Variants of a minibinder against HicA

The binder covers a surface of the bacterial protein HicA where the edge of a β-sheet runs beside a helix. The sheet offers backbone hydrogen bonds, nonpolar patches and basic side chains, while the helix presents a tyrosine among charged and polar residues.

Target sequence: MNSKQKKTLVAVFKDPVSGTIEWAALENLLVAAGANVIEGNGSRVKFEKDGIIASFHLPHPNKEAKRYQVRDAREFLTQIGVEP

Starting binder, 94 residues: DAFYGWNLPYNKKKAEFHITIRGNGQRITMIFRALEAPKSEKEYLKLQAKVVNVIDDVLDKYGKLSAEKIVELMEKRLKKLGLELVSHEIVNEQ

The predicted pose of the binder on its target:
């Protein structure tokens, strides 16, 4: 995990929940944390690790992840044992 | 205004899927216990794939309905897979 990804990890766990995290950064973080990308239909993408799955609806056309997506990512990262 | 994202952790000791669904300013949490625990990782992955398909289908077709209706639909569909709804919670979430 590189320094950009570590900064994203810290940002994902901040309260109040950030609205400025780019979706691309969030996706890169989840992959760097060891998640497998499972292809979804259309604007969906799923991540899997250790038999745990999180599903996201891409925030088209916005670059930033929605706050509820950051909450979903935090929950997934916690479940797979990845914390800042 | 719809339910979009979800998480599907599994508690192996209790044979429970702990399903969280988010959207529409709300979080739905449901605990479903398998009436018969999967006996192998292969059986678990088959069951998990069926649960994933149910969640996606319910949200694709009915994600704009109320949280209570989504719980009802999830319970009906997952019961056919041998999963019993143990508890659920619906909370407002910013």
């Amino acid at each position: 995990m590189n320094s950009k990804q570590k900064k994203t990890l810290v940002a994902v766990f901040k309260d109040p929940v950030s609205g400025t995290i780019e979706w691309a950064a969030l996706e890169n973080l989840l992959v760097a944390a060891g998640a497998n990308v499972i292809e979804g239909n259309g604007s969906r993408v799923k991540f899997e690790k250790d038999g745990i799955i999180a599903s996201f609806h891409l925030p088209h056309p916005n670059k930033e992840a929605k706050r509820y997506q950051v909450r979903d990512a935090r929950e997934f990262l916690t479940q797979i044992g990845v914390e800042p | 205004d719809a339910f979009y994202g979800w998480n599907l952790p599994y508690n192996k000791k209790k044979a429970e899927f702990h399903i969280t669904i988010r959207g529409n300013g709300q979080r739905i949490t449901m605990i479903f216990r398998a009436l018969e625990a999967p006996k192998s990782e292969k059986e678990y992955l088959k069951l998990q794939a069926k649960v994933v398909n149910v969640i996606d289908d319910v949200l694709d077709k009915y994600g704009k309905l109320s949280a209570e209706k989504i719980v009802e639909l999830m319970e009906k569909r997952l019961k056919k897979l041998g999963l019993e709804l143990v508890s659920h919670e619906i909370v407002n979430e910013q």

All structures and binding effects here come from computation, with none measured experimentally. Each trial mutates the reference, meaning the best binder so far, beginning with the starting sequence. Residues of HicA are labelled as target residues; all others belong to the binder.

Trial 1. The mutations are W to V at position 6 and Q to D at position 94. In the first strand, W6 lies against target K46, I53 and S55 and pairs backbones with that serine; terminal Q94 makes a backbone hydrogen bond to target R71. With both changes, the target is predicted to find the binder a far looser partner. No reliable bound arrangement emerges. Loss of the broad indole surface may matter, but the two effects are not separated.

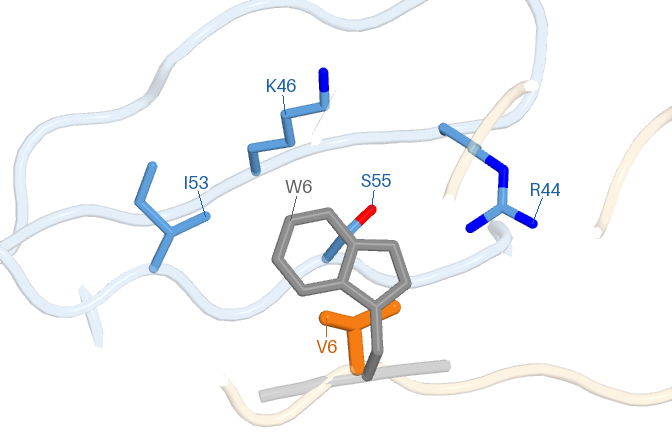
W to V at position 6, with the old side chain gray, the new one orange, and target R44, K46, I53 and S55 blue. Each close-up shows one of several predicted models, with close polar atoms joined by dashes; some don't hold up in repeat predictions, and the text doesn't count them.

Trial 2. G to Q at position 5 adds a side chain where the first strand only grazes target S55 and D72. The variant's predicted affinity is far lower than that of the reference. Its placement is uncertain, leaving no contacts to interpret. Possibly glycine lets the strand approach the target more closely than glutamine can.

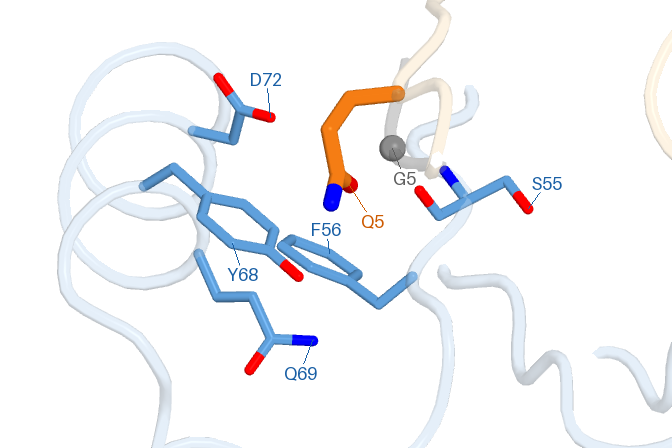
G to Q at position 5, with target S55, F56, Y68, Q69 and D72.

Trial 3. W to S at position 6 accompanies R to N at position 22. W6 covers the target sheet, while second-strand R22 rests against target Y68, R71 and D72 and forms salt bridges with target D72 and E75. The computed binding verdict is strongly unfavorable, and the complex has no dependable geometry. Shortening both residues plausibly removes support from sheet and helix together.

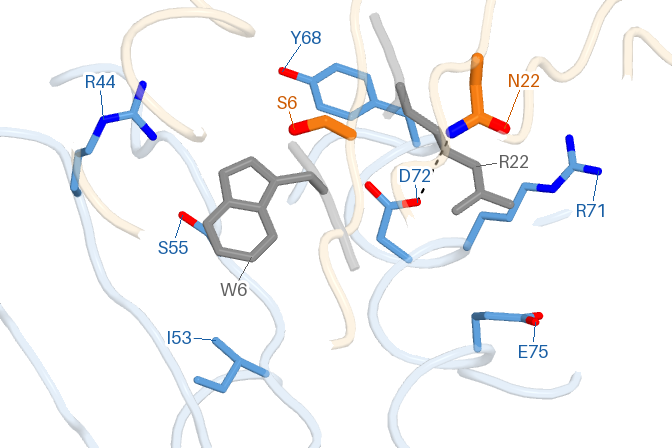
W to S at position 6 and R to N at position 22, with target I53, S55, D72 and E75.

Trial 4. The first strand receives N to G at position 7 and L to V at position 8. N7 touches target E75, and L8 pairs backbones with target I53. The predicted effect on binding is a large reduction. No convincing complex is modelled. Glycine may loosen the strand, although valine could also contribute.

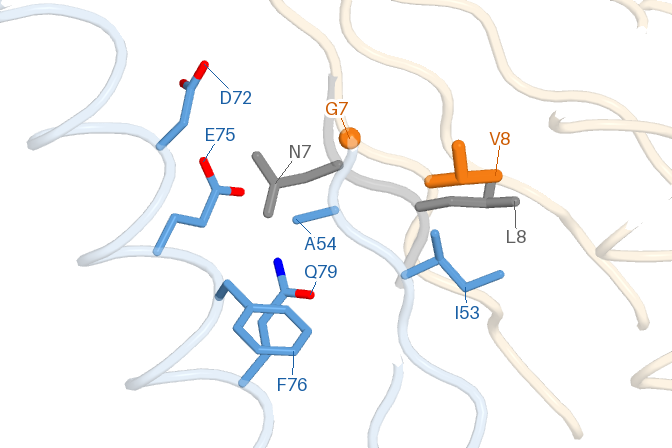
N to G at position 7 and L to V at position 8, with target I53, A54, E75 and F76.

Trial 5. Y to L at position 4 replaces a first-strand residue that contacts target H57 and Y68 and makes a backbone hydrogen bond to target R44. For this binder, the mutation is predicted to be about binding-neutral, and it is not kept. Leucine retains the packing without the hydrogen bond, suggesting that an aromatic ring is dispensable here.

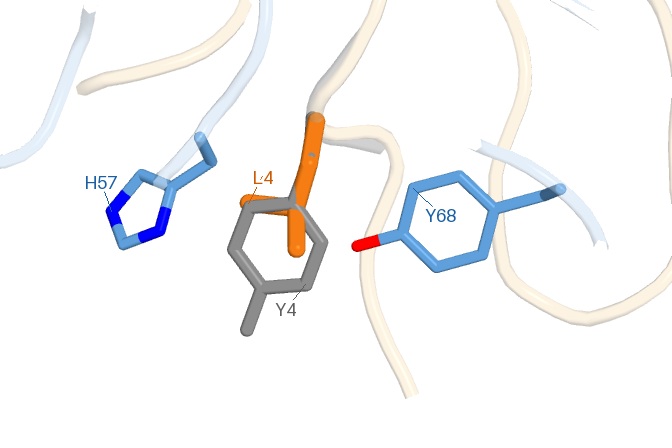
Y to L at position 4, with target H57 and Y68.

Trial 6. N to I at position 7 changes the residue lying against target E75. With isoleucine installed, the target is expected to find the binder a far tighter partner, and this variant becomes the reference. I7 contacts target D72 as well as E75, and P9 gains packing against target I52. A β-branched, nonpolar side chain probably steadies the strand while fitting against the target helix.

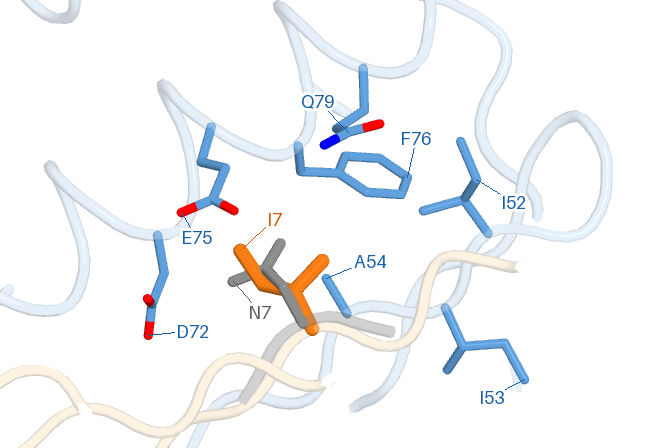
N to I at position 7, with target I52, A54, D72, E75 and F76.

Trial 7. R to H at position 22 replaces the arginine that bridges target D72 and E75. Compared with the reference, modelled affinity is far lower. The binder cannot be placed with confidence. Histidine is shorter and mostly uncharged, so it probably serves these acids poorly.

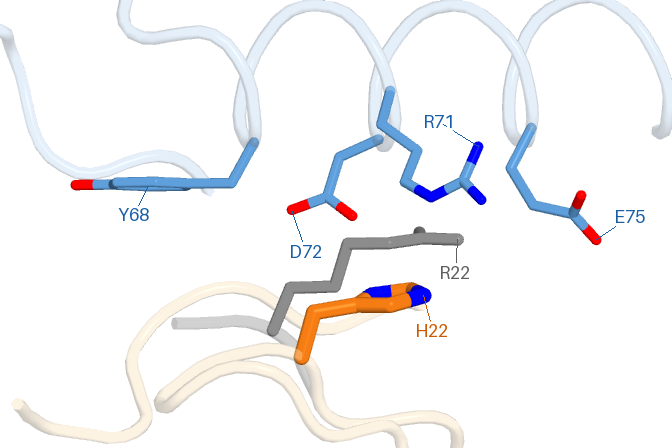
R to H at position 22, with target Y68, R71, D72 and E75.

Trial 8. Y to E at position 4 comes with I to V at position 7. Y4 lies against target H57 and Y68, and I7 against target D72 and E75. The predicted binding verdict is favorable, and both mutations enter the reference. Both positions keep their packing. E4 adds a salt bridge to target K66, a hydrogen bond to target Y68 and a backbone hydrogen bond to target R44. Elsewhere, Y10 meets target G51, Y44 loses its bond to that glycine, and P9 leaves target I52. The new polar contacts may explain the gain, but valine's share is unknown.

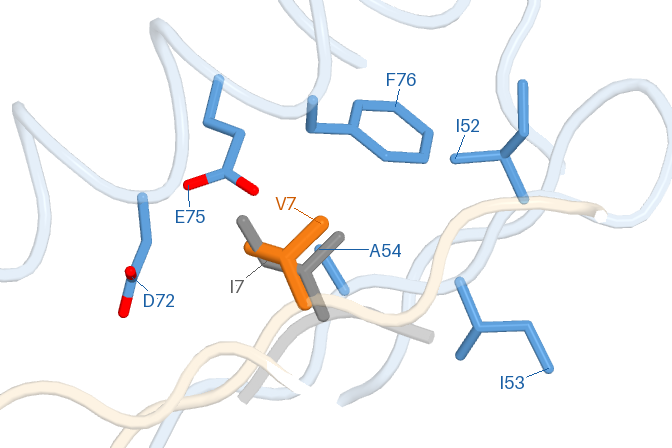
I to V at position 7, with target I52, A54, D72, E75 and F76.

Trial 9. The mutations are E to D at position 4 and P to S at position 9. E4 contacts target R44, H57, K66 and Y68, while first-strand P9 only skims target G51, I52 and Q79. Judged against the reference, the computed effect on binding is a large improvement, and both are carried forward. D4 gives up the salt bridge but adds a hydrogen bond to target H57, keeping the one to target Y68. S9 hydrogen-bonds to target Q79, and Y10 leaves target G51. Short polar side chains seem to suit these sites, though neither can be credited alone.

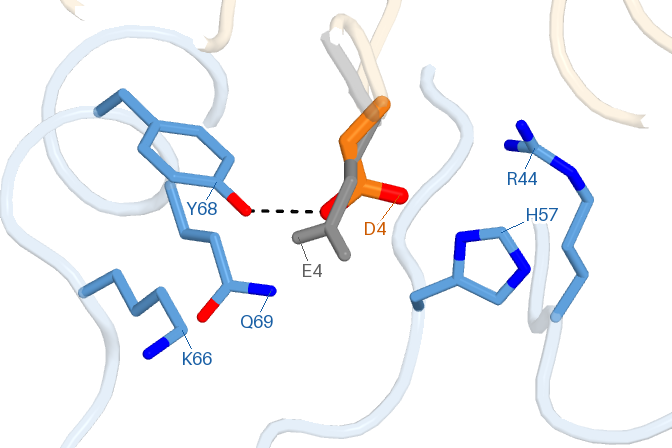
E to D at position 4, with target R44, H57, K66, Y68 and Q69.

Trial 10. W to Y at position 6 is paired with D to Q at position 56. W6 covers target K46, I53 and S55; D56, in the first helix, forms salt bridges with target R44 and K46. The pair is roughly binding-neutral in the prediction, so the reference stands. Y6 keeps only the contacts with target S55, and Q56 rests against target R44. L8 gains packing with target I53 as V52 loses target K46. Preserved strand pairing and rearranged packing may offset the missing salt bridges.

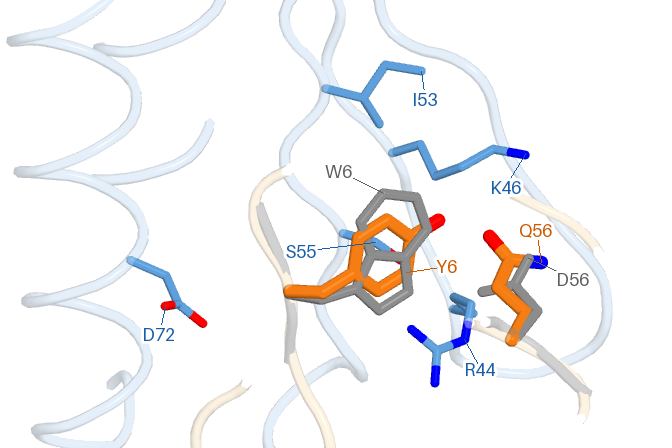
W to Y at position 6 and D to Q at position 56, with target R44, K46, I53 and S55.

Trial 11. G to L at position 23 joins D to E at position 60. Second-strand G23 brushes target Y68, and helical D60 forms a salt bridge with target R44. With these mutations, the target is predicted to find the binder a looser partner. Neither new residue holds a steady contact, and D4 loses target R44 and H57, although F3 reaches target Y68 and V7 reaches target A54. The disturbance around D4 and the lost salt bridge probably outweigh that packing.

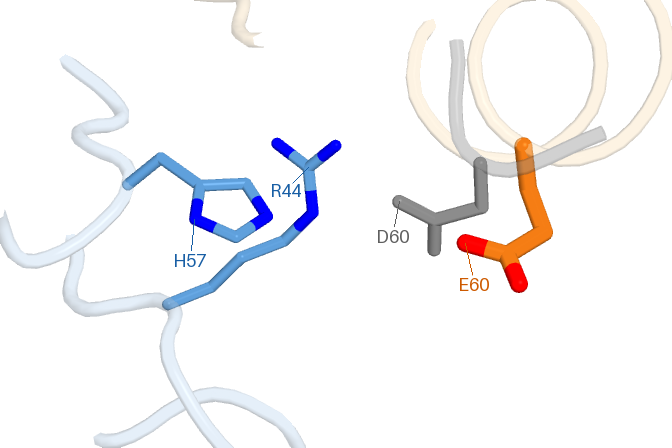
D to E at position 60, with target R44 and H57.

Trial 12. The mutations are L to K at position 59 and E to R at position 93. Helical L59 hardly reaches target R44, while E93, in the terminal loop, forms a salt bridge with target R71. Expected affinity is lower than that of the reference. K59 now sits near target R44 and R93 near target R71, making repulsion between positive charges a likely cause. D4 also loses its backbone bond to target R44, and V52 its contact with target K46.

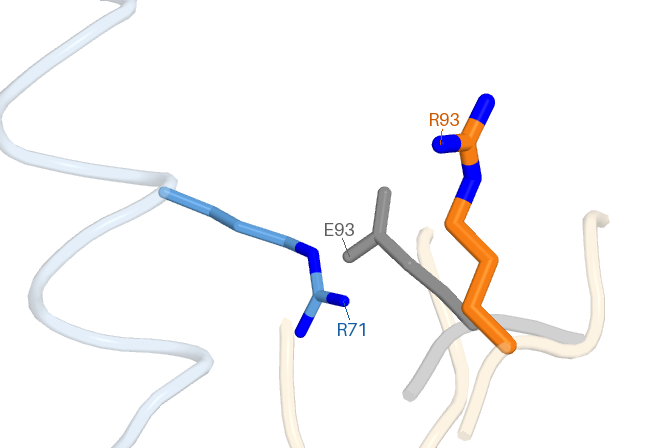
E to R at position 93, with target R71.

Trial 13. Q to R at position 48 alters a first-helix residue that hydrogen-bonds to the backbone of target G51 and touches target I53. The modelled binding verdict is essentially neutral, and glutamine stays. Arginine preserves the packing without the hydrogen bond, which suggests that this bond contributes little.

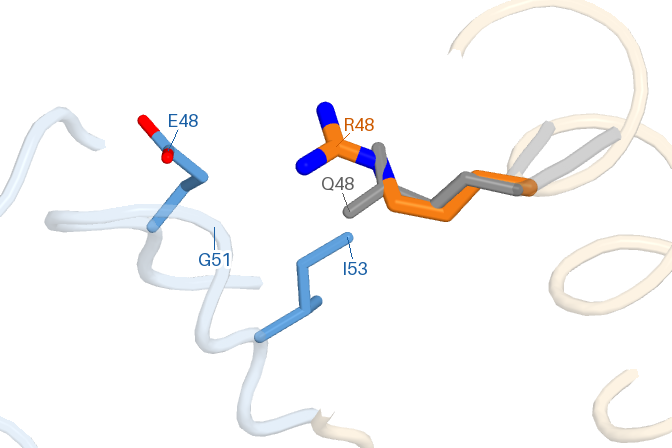
Q to R at position 48, with target E48, G51 and I53.

Trial 14. R to M at position 22 puts an uncharged chain where arginine pairs with target D72 and E75. The predicted effect on binding is a large reduction. Methionine touches target R71, D72 and E75 but forms no salt bridges and misses target Y68. T20 also loses target E75, and V7 loses target D72. Packing alone apparently cannot sustain this cluster of contacts.

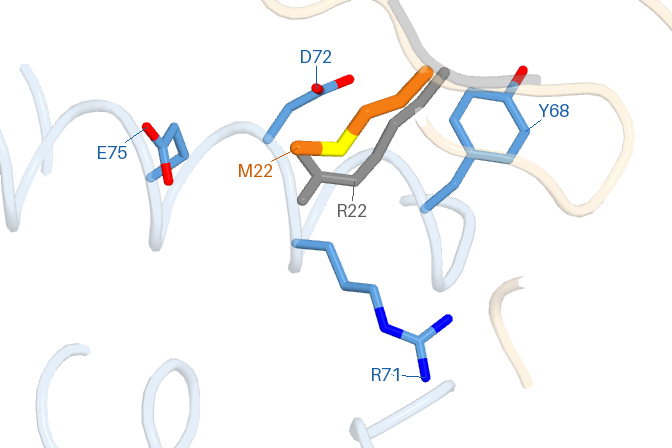
R to M at position 22, with target Y68, R71, D72 and E75.

Trial 15. D to Y at position 4 accompanies E to Y at position 93. D4 hydrogen-bonds to target H57 and Y68, and E93 pairs with target R71. For this binder, the combination is predicted to hinder binding. The tyrosines keep the packing, but the side-chain hydrogen bonds and salt bridge disappear, and R22 leaves target Y68. Aromatic bulk seems a poor substitute for a carboxylate at one or both sites.

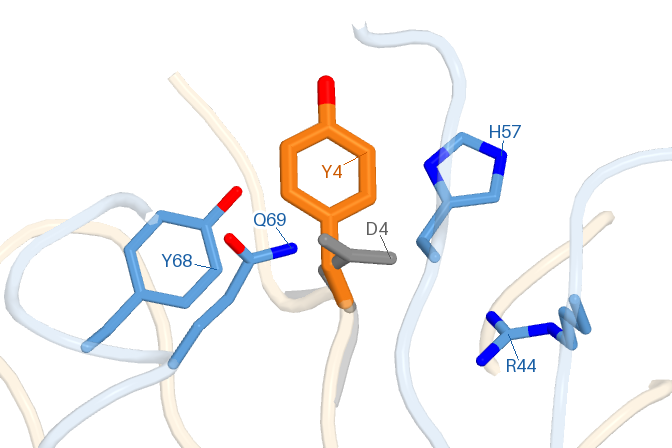
D to Y at position 4, with target R44, H57, Y68 and Q69.

Trial 16. R to N at position 22 comes with D to N at position 56. R22 bridges target D72 and E75, and D56 bridges target R44 and K46. With both amides in place, the target is expected to find the binder a far looser partner. N22 touches target Y68 and hydrogen-bonds to target D72, N56 makes only glancing contact, and neither forms a salt bridge. R27 also sits near the like charge of target R71. Given the single mutations at position 22, losing arginine could account for much of the decline.

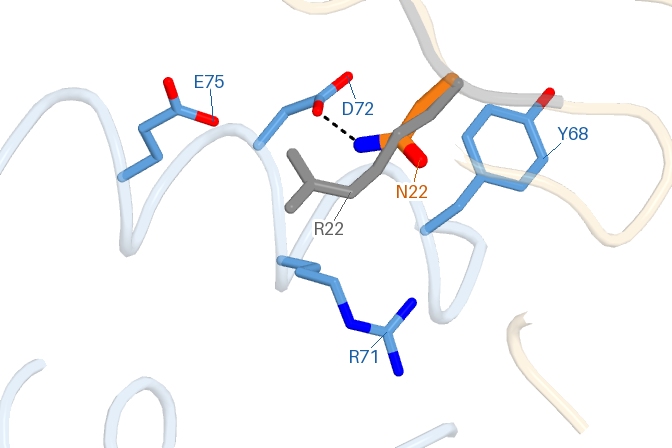
R to N at position 22, with target Y68, R71, D72 and E75.

Trial 17. R to K at position 22 exchanges basic residues against target Y68, R71, D72 and E75. Computed affinity is far lower than that of the reference. Lysine keeps the same packing partners and salt bridges, so the contacts do not explain the result. Arginine's flat guanidinium group may provide a hydrogen-bond geometry that an amine cannot.

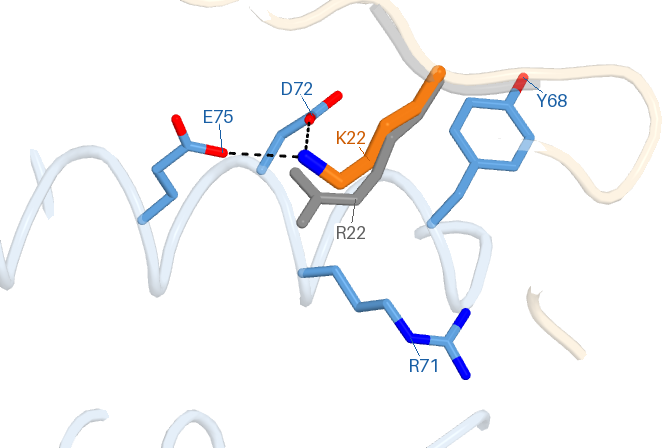
R to K at position 22, with target Y68, R71, D72 and E75.

Trial 18. L to V at position 59 shortens a helical residue in marginal contact with target R44. The mutation is predicted to be about binding-neutral and is not kept. Valine makes similarly faint contact, consistent with a peripheral position that accepts either nonpolar side chain.

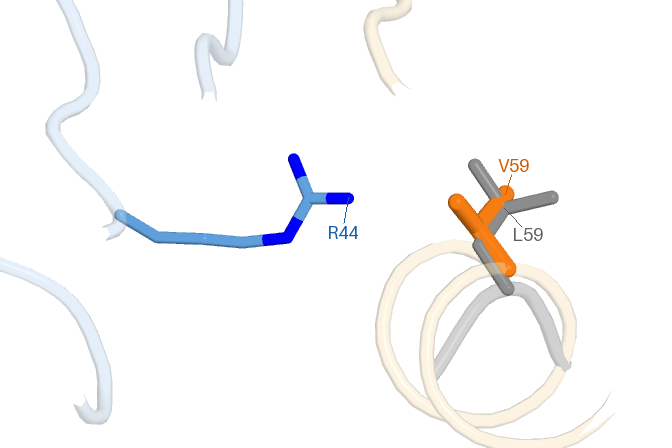
L to V at position 59, with target R44.

The best design is the reference from trial 9, with a confidently modelled interface and far better predicted binding than the start. It carries Y to D at position 4, N to V at position 7 and P to S at position 9.

Final sequence: DAFDGWVLSYNKKKAEFHITIRGNGQRITMIFRALEAPKSEKEYLKLQAKVVNVIDDVLDKYGKLSAEKIVELMEKRLKKLGLELVSHEIVNEQ

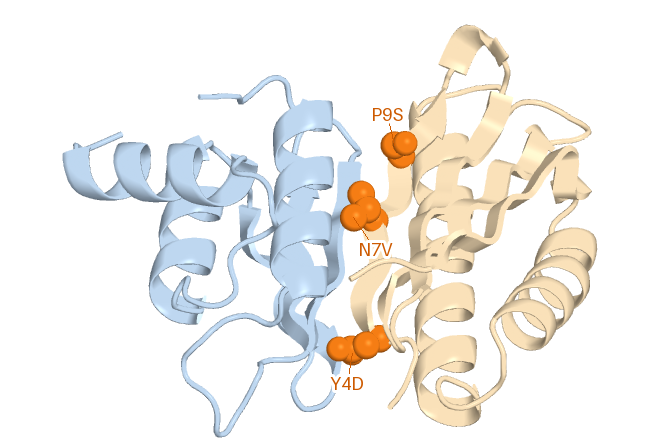
The final complex, with the target pale blue, the binder pale orange, and side chains that differ from the start as orange spheres.

Against HicA, the predictions favor a strand whose backbone pairs with target I53 and S55, supported by arginine at position 22 facing target D72 and E75. Every replacement tried there, even lysine, fares much worse. Along the strand, they favor glycine at position 5 and a β-branched nonpolar residue at 7. Paired mutations also point to an aromatic residue at 6, aspartate at 4 for target H57 and Y68, and serine at 9 for target Q79.

Around this core, acids at positions 56, 60 and 93 complement target R44, K46 and R71, although glutamine at 56 is tolerated alongside tyrosine at 6. Positions 48 and 59 allow some variation. The predictions argue against replacing R22 or adding bulk at position 5 and, less directly, against small side chains at 6 or positive charges beside target R44 and R71.